# Designing a nanobody against a MerR family regulator

The target was a MerR family transcriptional regulator from Limisphaerales.

Target sequence: MTQSPCDSPLVALDGYEPGPELLHSIEAAARMTHVPRRLIALYCRHGLVAPVMDPEAGGWFFNDDGIRALRRIEHLRLMCGMNFTAIRLVLELLDEVERLQRELRFLRRR

Starting nanobody, numbered sequentially rather than by an antibody scheme: QVQLQESGGGLVQPGGSLRLSCAASGDNFSNYVMGWYRQAPGHQRELVAVKASGGRPNYTESVKGRFTISRDNARKMVYLQMNSLKPEDTAVYYCNAEKDLNDYDVDNVEEYWGQGTQVTVSS

Computed backbone of the complex, before any changes:
Amino acid sequence: MTQSPCDSPLVALDGYEPGPELLHSIEAAARMTHVPRRLIALYCRHGLVAPVMDPEAGGWFFNDDGIRALRRIEHLRLMCGMNFTAIRLVLELLDEVERLQRELRFLRRR
Amino acid sequence: QVQLQESGGGLVQPGGSLRLSCAASGDNFSNYVMGWYRQAPGHQRELVAVKASGGRPNYTESVKGRFTISRDNARKMVYLQMNSLKPEDTAVYYCNAEKDLNDYDVDNVEEYWGQGTQVTVSS
């Protein structure tokens, strides 16, 4: 199972980062996540998702982390029945877990 | 219904600092997500920072570590502390208020904008 919206808490070896980050337009993100474009824009304005700005194209784009965040928000909202205050808290906690997992991998790599 | 008035813009040398202020009028300030946006000539308006009443702020990548958004709900103020300013930060900065998602239907979001304050970073 490799499609979980939440990463496993297990510590893994740090890999190298391959080539340029793949970016998806807001329209593509809407198709990929089944989240209406207007709602994606709203989530960005309210700080639930951090879009990547493309200076040349002008507008909001989303990397893989952004796509995962959108799916997670909709899962928490629709399947878990959470309000947005609770969703913000969960997203903050998951971000902190990821940070700590990266720090742990770095320290254990040697 | 909500009026926003920015202040604190000006001319500053690279590496300098500036603090923008935005005074909000109206009731229910705590129900709004406050934000700063900027627009440079020839560019689209871009998000700089946002802060709801709760939770942590969010920043565009280019300003992380240099800019800090804060808010004072009692005084109905929001601030943008801008440190280590670069010529690329030159823009008109706009204060924005949008009602928080929890208080209203996601289909009927309302937002308000200030008139903007110019920040110029030049040697």
């Amino acid at each position: 199972m490799t499609q979980s919206p939440c990463d496993s808490p297990l510590v893994a070896l740090d890999g190298y980062e391959p080539g340029p980050e793949l970016l998806h337009s807001i329209e593509a993100a809407a198709r990929m996540t089944h989240v209406p474009r207007r709602l994606i824009a709203l989530y960005c304005r309210h700080g639930l998702v951090a879009p990547v700005m493309d200076p040349e194209a002008g507008g909001w784009f989303f990397n893989d982390d952004g796509i995962r965040a959108l799916r997670r928000i909709e899962h928490l909202r629709l399947m878990c029945g959470m309000n947005f205050t609770a969703i913000r808290l969960v997203l903050e906690l998951l971000d902190e877990v990821e940070r700590l997992q990266r720090e742990l991998r770095f320290l254990r790599r040697r | 219904q909500v009026q926003l008035q920015e202040s604190g813009g000006g001319l500053v040398q690279p590496g300098g600092s500036l603090r923008l202020s935005c005074a909000a009028s109206g009731d229910n300030f705590s129900n709004y997500v406050m934000g700063w946006y900027r627009q440079a000539p020839g560019h689209q308006r871009e998000l700089v920072a946002v802060k709801a009443s709760g939770g942590r702020p969010n920043y565009t990548e280019s300003v992380k570590g240099r800019f800090t958004i804060s808010r004072d709900n009692a005084r109905k103020m929001v601030y943008l502390q801008m440190n280590s300013l670069k010529p690329e930060d030159t823009a008109v900065y706009y204060c924005n208020a949008e009602k928080d998602l929890n208080d209203y239907d996601v289909d009927n979001v309302e937002e308000y904008w200030g008139q903007g304050t110019q920040v110029t970073v030049s040697s």

Every structure and every change in binding here was computed, and none was checked by experiment.

1. With phenylalanine in place of Glu98 and valine in place of Leu101, both in the binder's CDR3 loop, predicted binding improved. The starting design had no reliable pose, but now Phe98 lay against the target's Leu42, Arg45 and His46, while Val101 made no lasting contact. A nonpolar side chain may have suited that helical surface, though either swap could have contributed. Both were carried forward.

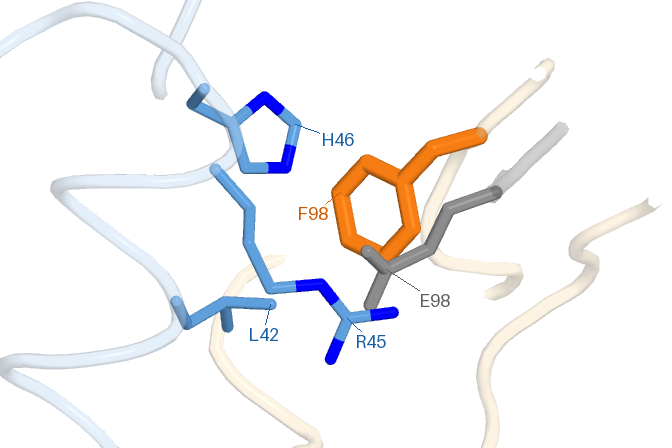
Phenylalanine (orange) in place of Glu98 (gray), with target Leu42, Arg45 and His46 (blue). Here and below, any dashes link polar atoms that lie close in one sampled model; some don't hold up in repeat predictions, and the text doesn't count them.

2. For isoleucine in place of Asp100 in CDR3, the computed verdict was a poorer binder than the best design so far. Aspartate had hydrogen-bonded to the target's His46 and rested on its Phe84. Isoleucine touched both but could not form the bond, suggesting that a polar group mattered here. New hydrogen bonds from the binder's Asp103 came with losses elsewhere, and the swap was dropped.

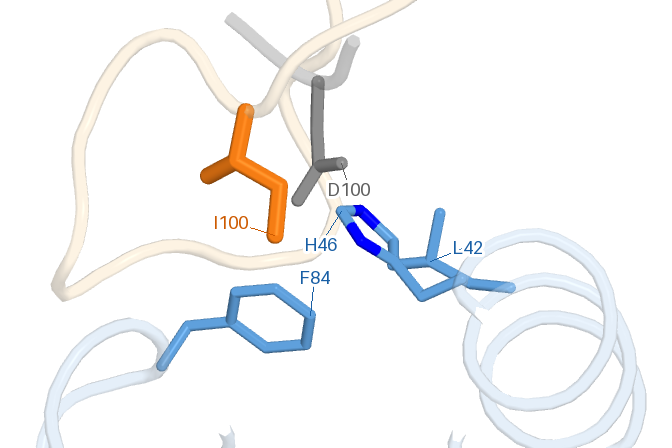
Isoleucine in place of Asp100, with target Leu42, His46 and Phe84.

3. In CDR2, the predicted effect of tyrosine in place of Arg56 and phenylalanine in place of Asn58 was neutral. Arginine had formed salt bridges with the target's Asp95 and Glu96, whereas tyrosine found no steady partner. The pose shifted, taking position 58 from target Gly47 and Ala50 to Arg88 and Glu92. New contacts, including those of the binder's Tyr37, may have offset the losses. Neither swap was kept.

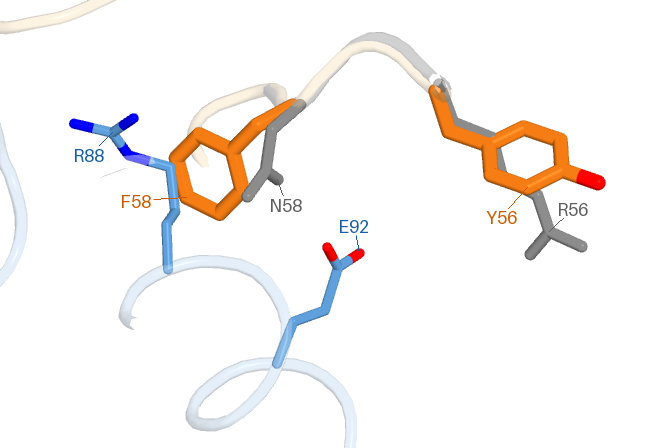
Tyrosine and phenylalanine in place of Arg56 and Asn58, with target Arg88 and Glu92, the old binder overlaid on the new pose.

4. Modelled binding deteriorated with methionine in place of Asn58 and arginine in place of Asp100. The old side chains had hydrogen-bonded to the target's Gly47 backbone and His46, respectively. This variant could not be placed reliably, so reversing the charge at position 100 was only one possible cause.

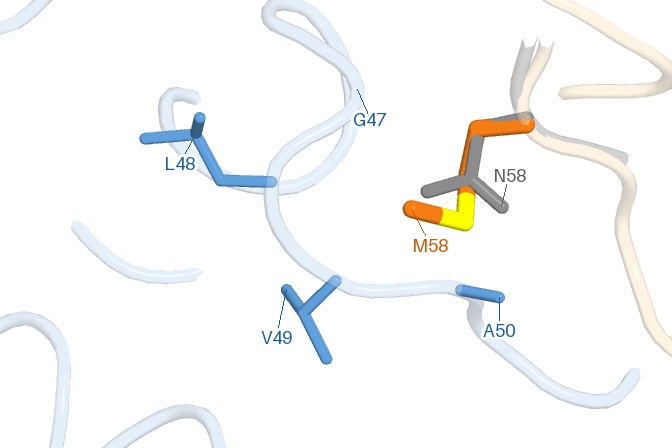
Methionine in place of Asn58, with target Gly47 through Ala50.

5. Tryptophan in place of both Asn58 and Tyr104 gave what was predicted to be an impaired binder. In CDR3, Tyr104 had nestled among the target's Leu39, Tyr43, Arg77 and Phe84 and hydrogen-bonded to its Met82 backbone. Larger rings may have fitted poorly there or beside target Gly47, but no convincing pose emerged to show it.

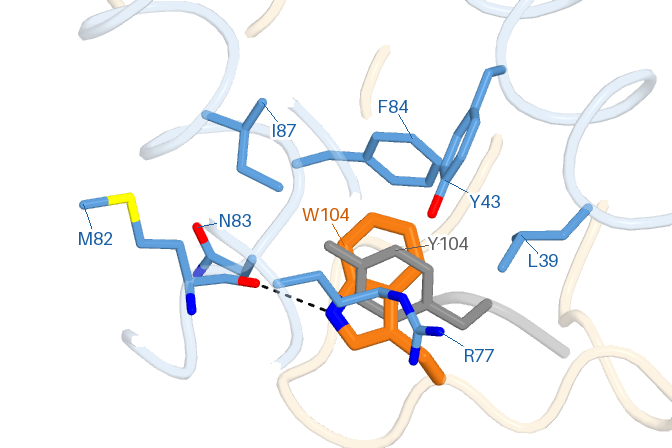
Tryptophan in place of Tyr104, with target residues including Leu39, Tyr43, Arg77 and Phe84.

6. The computed effect of threonine in place of Val33, in CDR1, was strongly negative. Valine had sat against the target's His46, and the variant had no dependable pose. Threonine has nearly the same shape but trades a methyl for a hydroxyl, so the likely cost was burying a polar group without a partner.

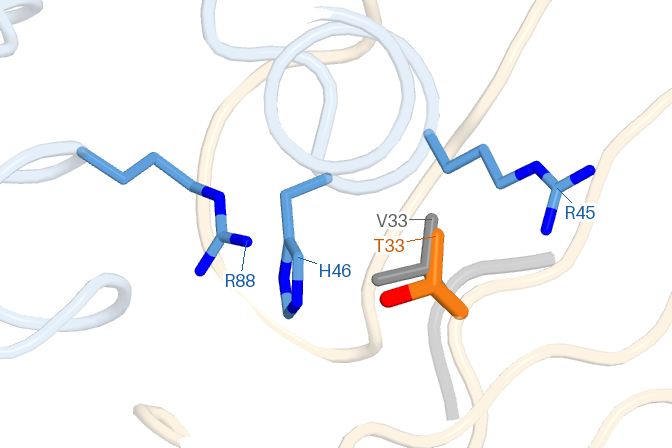
Threonine in place of Val33, with target Arg45, His46 and Arg88.

7. With leucine in place of Gly54 in CDR2 and glycine in place of Asp103 in CDR3, predicted binding weakened. Gly54 had only grazed the target's Arg88, while Asp103 had touched its Asn83 and Phe84 and hydrogen-bonded to the latter's backbone. The pose became uncertain, and the blame could not be assigned to either swap.

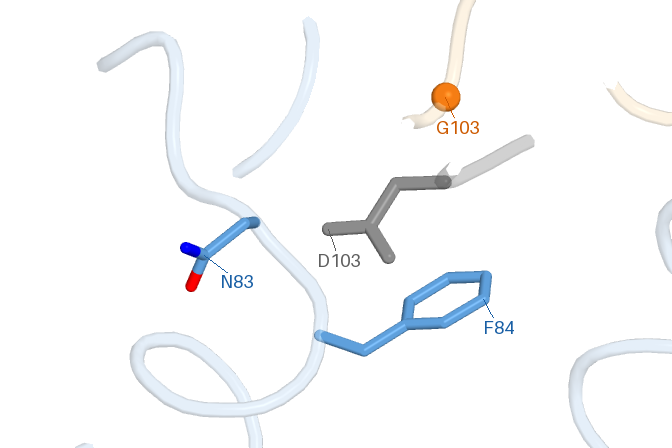
Glycine in place of Asp103, overlaid on the earlier pose, with target Asn83 and Phe84.

8. For serine in place of Asp103 alone, the modelled verdict was a weaker binder. No trustworthy pose remained. In this version of the loop, aspartate's hydrogen bond to the backbone of target Phe84 may have been an anchor that the shorter serine could not supply.

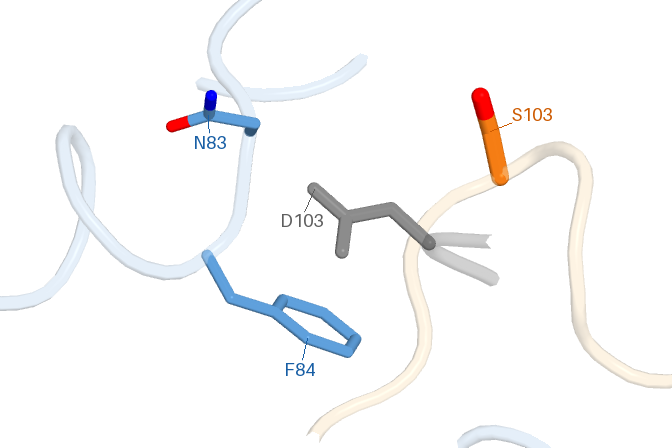
Serine in place of Asp103, overlaid on the earlier pose, with target Asn83 and Phe84.

9. Proline in place of Asp103 and asparagine in place of Tyr104 had a negative predicted effect. The old pair had bonded to the target's backbone at Phe84 and Met82, and the new pair could not be located with confidence. Proline restricts the backbone and asparagine lacks a ring for packing, so either might have unsettled the loop.

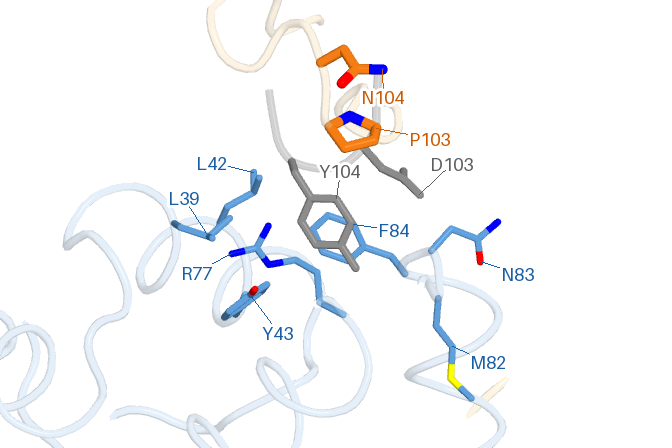
Proline and asparagine in place of Asp103 and Tyr104, overlaid on the earlier pose, with target residues including Met82 and Phe84.

10. Computed binding declined with tryptophan in place of Tyr59 in CDR2 and tyrosine in place of Asp103. Position 59 merely brushed target Ala50 either way. Tyr103 reached the target's Arg77, Leu78 and Gly81 through Asn83, but gave up the bond to Phe84, and the binder's Tyr104 left target Leu39 and Tyr43. The new packing apparently did not repay what was displaced.

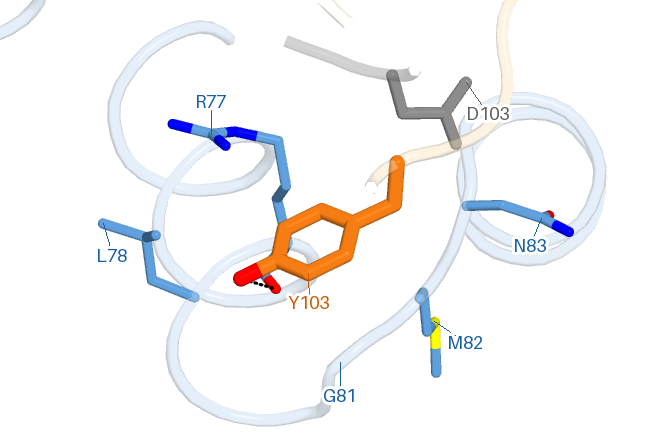
Tyrosine in place of Asp103, with target Arg77, Leu78 and Gly81 through Asn83, the old binder overlaid on the new pose.

11. With leucine in place of both Arg56 and Asp103, the prediction was a severely impaired binder. Leucine could reproduce neither arginine's salt bridges to target Asp95 and Glu96 nor aspartate's hydrogen bond to target Phe84. Removing polar links from both loops at once may explain why no clear pose survived.

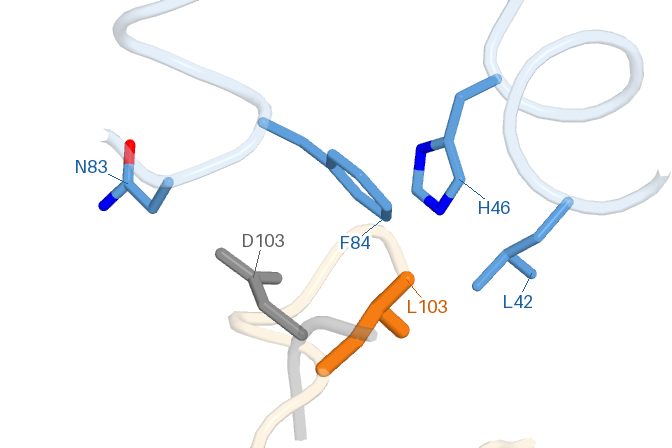
Leucine in place of Asp103, overlaid on the earlier pose, with target Leu42, His46, Asn83 and Phe84.

12. The modelled effect of leucine in place of Phe98 and methionine in place of Val101 was positive. Leu98 still lay against the target's Arg45 and His46. Where valine had held nothing steadily, Met101 settled onto target Leu42, His46 and Phe84, and its backbone hydrogen-bonded to that of Phe84. A long, flexible, nonpolar chain plausibly suited this patch. Meanwhile, the binder's Asp100 traded target His46 for a salt bridge with Arg88, and its Asp103 lost the bond to target Phe84. This became the best design so far.

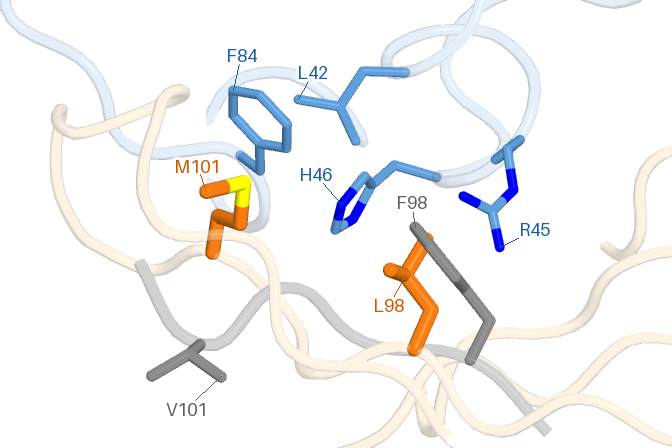
Leucine and methionine in place of Phe98 and Val101, with target Leu42, Arg45, His46 and Phe84.

13. Predicted binding deteriorated sharply with proline in place of Leu98 and leucine in place of Tyr104. Leu98 had covered target Arg45 and His46, and Tyr104 had by now moved to bond with the target's Gly81 backbone. Proline may have distorted the base of CDR3, and leucine offered no hydroxyl, but the pose was too uncertain to judge.

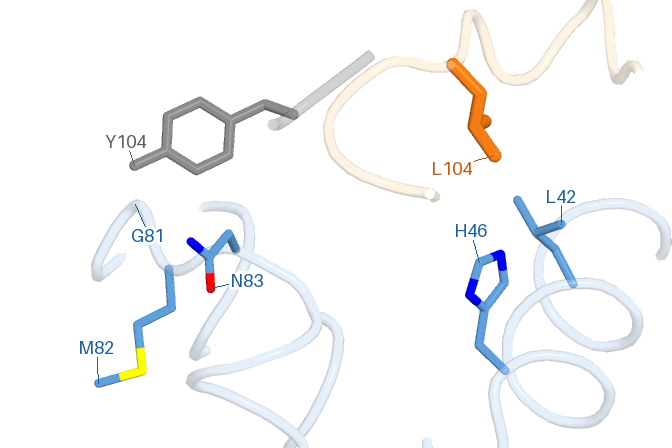
Leucine in place of Tyr104, overlaid on the earlier pose, with target residues including Gly81 and Met82.

14. For tyrosine in place of Leu98 and arginine in place of Tyr104, the computed verdict was a much poorer binder. Again no reliable pose emerged. A bulkier ring might have crowded target Arg45 and His46, or a positive charge might have been unwelcome where Tyr104 had met target Gly81 and Met82.

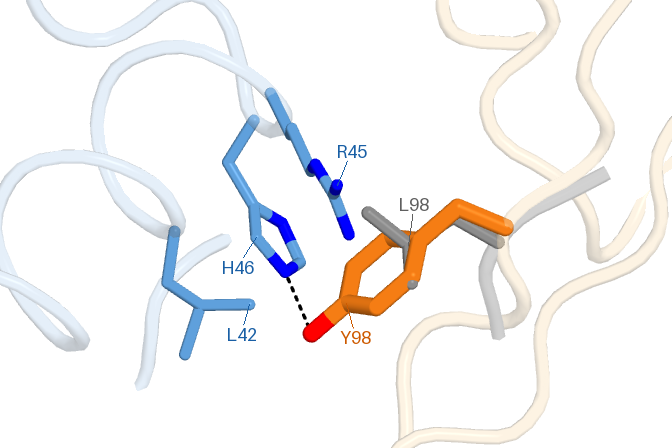
Tyrosine in place of Leu98, with target Leu42, Arg45 and His46.

15. Glycine in place of Asp103, this time alone, had a positive predicted effect. Aspartate had been left just skimming target Asn83, whereas the glycine backbone hydrogen-bonded to target Arg77. The binder's Asp100 also took over from its Asn102 in bonding to target Thr85. The same swap had been part of a setback in variant 7, but aspartate had since lost its anchoring bond, so flexibility may now have been worth more. Glycine was kept.

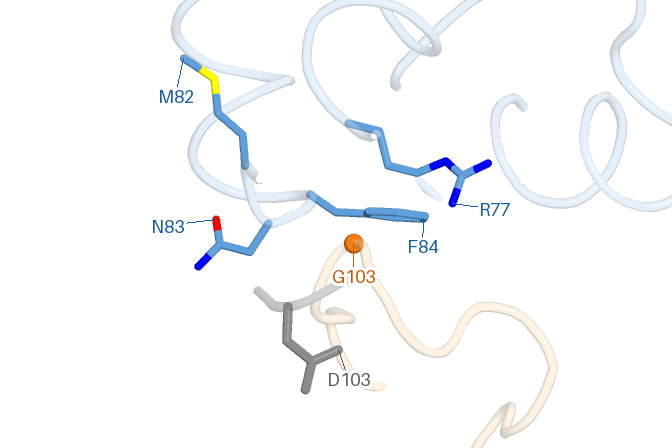
Glycine in place of Asp103, with target Arg77 and Met82 through Phe84, the old binder overlaid on the new pose.

16. Modelled binding fell steeply with lysine in place of Ala52 in CDR2 and isoleucine in place of Asn102 in CDR3. Alanine had fitted against the target's Arg88, while asparagine had lightly touched its Asn83 and Phe84. A long, positive lysine beside arginine was a plausible culprit, though paired swaps and an unresolved pose left that open.

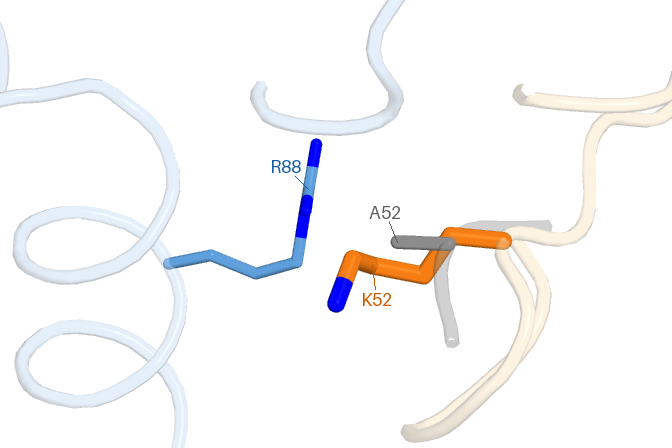
Lysine in place of Ala52, with target Arg88.

17. Valine in place of Gly54 and glutamate in place of Asp100 yielded a predicted better binder. Glycine had scarcely reached target Arg88, but valine made a hydrophobic contact with target Leu89. Glutamate preserved the hydrogen bond to the target's Thr85 and the salt bridge with its Arg88. The added packing, the longer acid or both may have helped, and both swaps were carried forward.

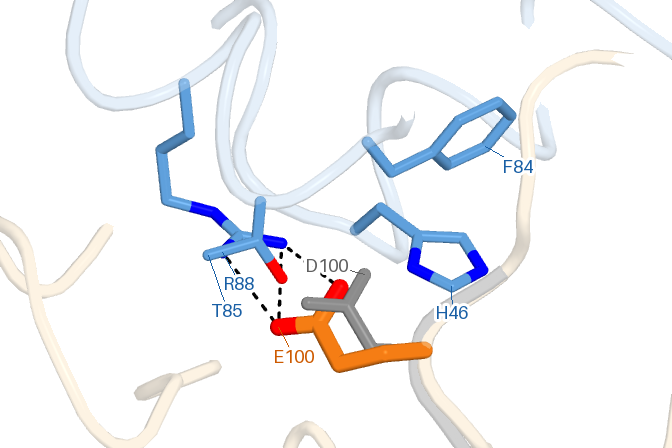
Glutamate in place of Asp100, with target His46, Phe84, Thr85 and Arg88.

18. The computed effect of lysine in place of Arg56 and glycine in place of Asn58 was neutral. Lysine retained the packing and backbone hydrogen bond to target Glu92 but lost the salt bridge with Asp95, and glycine let go of target Gly47. The binder's Glu46 also came near the like-charged target Asp54. As in variant 3, these CDR2 side chains seemed replaceable. The best design so far stayed unchanged.

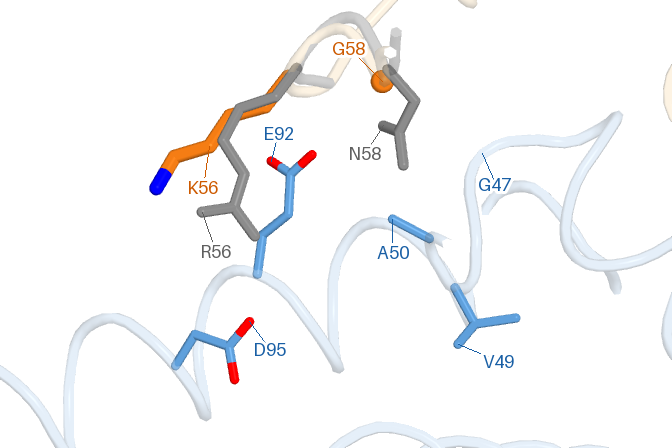
Lysine and glycine in place of Arg56 and Asn58, with target residues including Gly47, Glu92 and Asp95.

19. With proline in place of Gly55 in CDR2 and isoleucine in place of Met101, predicted binding worsened greatly. Isoleucine kept methionine's partners, and proline lost only a glancing touch on target Leu89 and Glu92. The pose shifted and the binder's Gly103 lost its bond to target Arg77, but the contacts did not fully explain so large a drop.

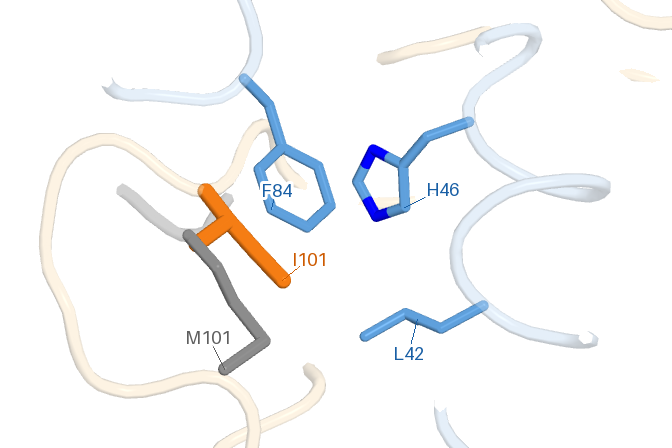
Isoleucine in place of Met101, with target Leu42, His46 and Phe84.

The best design overall was variant 17, which differed from the start by Val54, Leu98, Glu100, Met101 and Gly103. It had a confidently modelled interface and was predicted to bind far better than the starting nanobody.

Final sequence: QVQLQESGGGLVQPGGSLRLSCAASGDNFSNYVMGWYRQAPGHQRELVAVKASVGRPNYTESVKGRFTISRDNARKMVYLQMNSLKPEDTAVYYCNALKEMNGYDVDNVEEYWGQGTQVTVSS

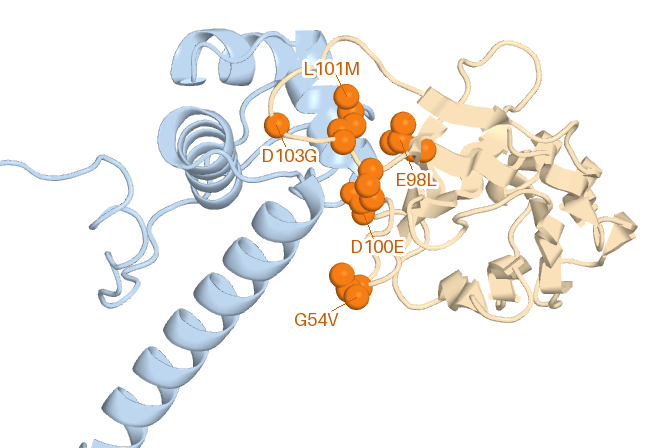
The final complex, with the target pale blue, the binder pale orange and the side chains changed from the start as orange spheres.

So what did this target want? The predictions favored a nonpolar center, with the binder's Val33, Leu98 and Met101 covering the surface formed by target Leu42, Arg45, His46 and Phe84, supported by the binder's Val106 and Val109. Around that center they favored acids facing the target's arginines: Glu100 met Arg88, while Asp107 and Glu111, which were never varied, met Arg38 and Arg45. In CDR2, the favored design set a small Ala52 against target Arg88 and a nonpolar Val54 against target Leu89. Binder position 103 depended on its neighbors, with aspartate preferred while it bonded to the target's backbone and glycine once that bond was gone. Positions 56 and 58 tolerated some changes without gain.

The predictions argued against a polar side chain at binder position 33 and against giving up the acid at 100. They also disfavored lysine at 52, prolines in the binding loops and replacing Tyr104, although each of those was tried only alongside another swap.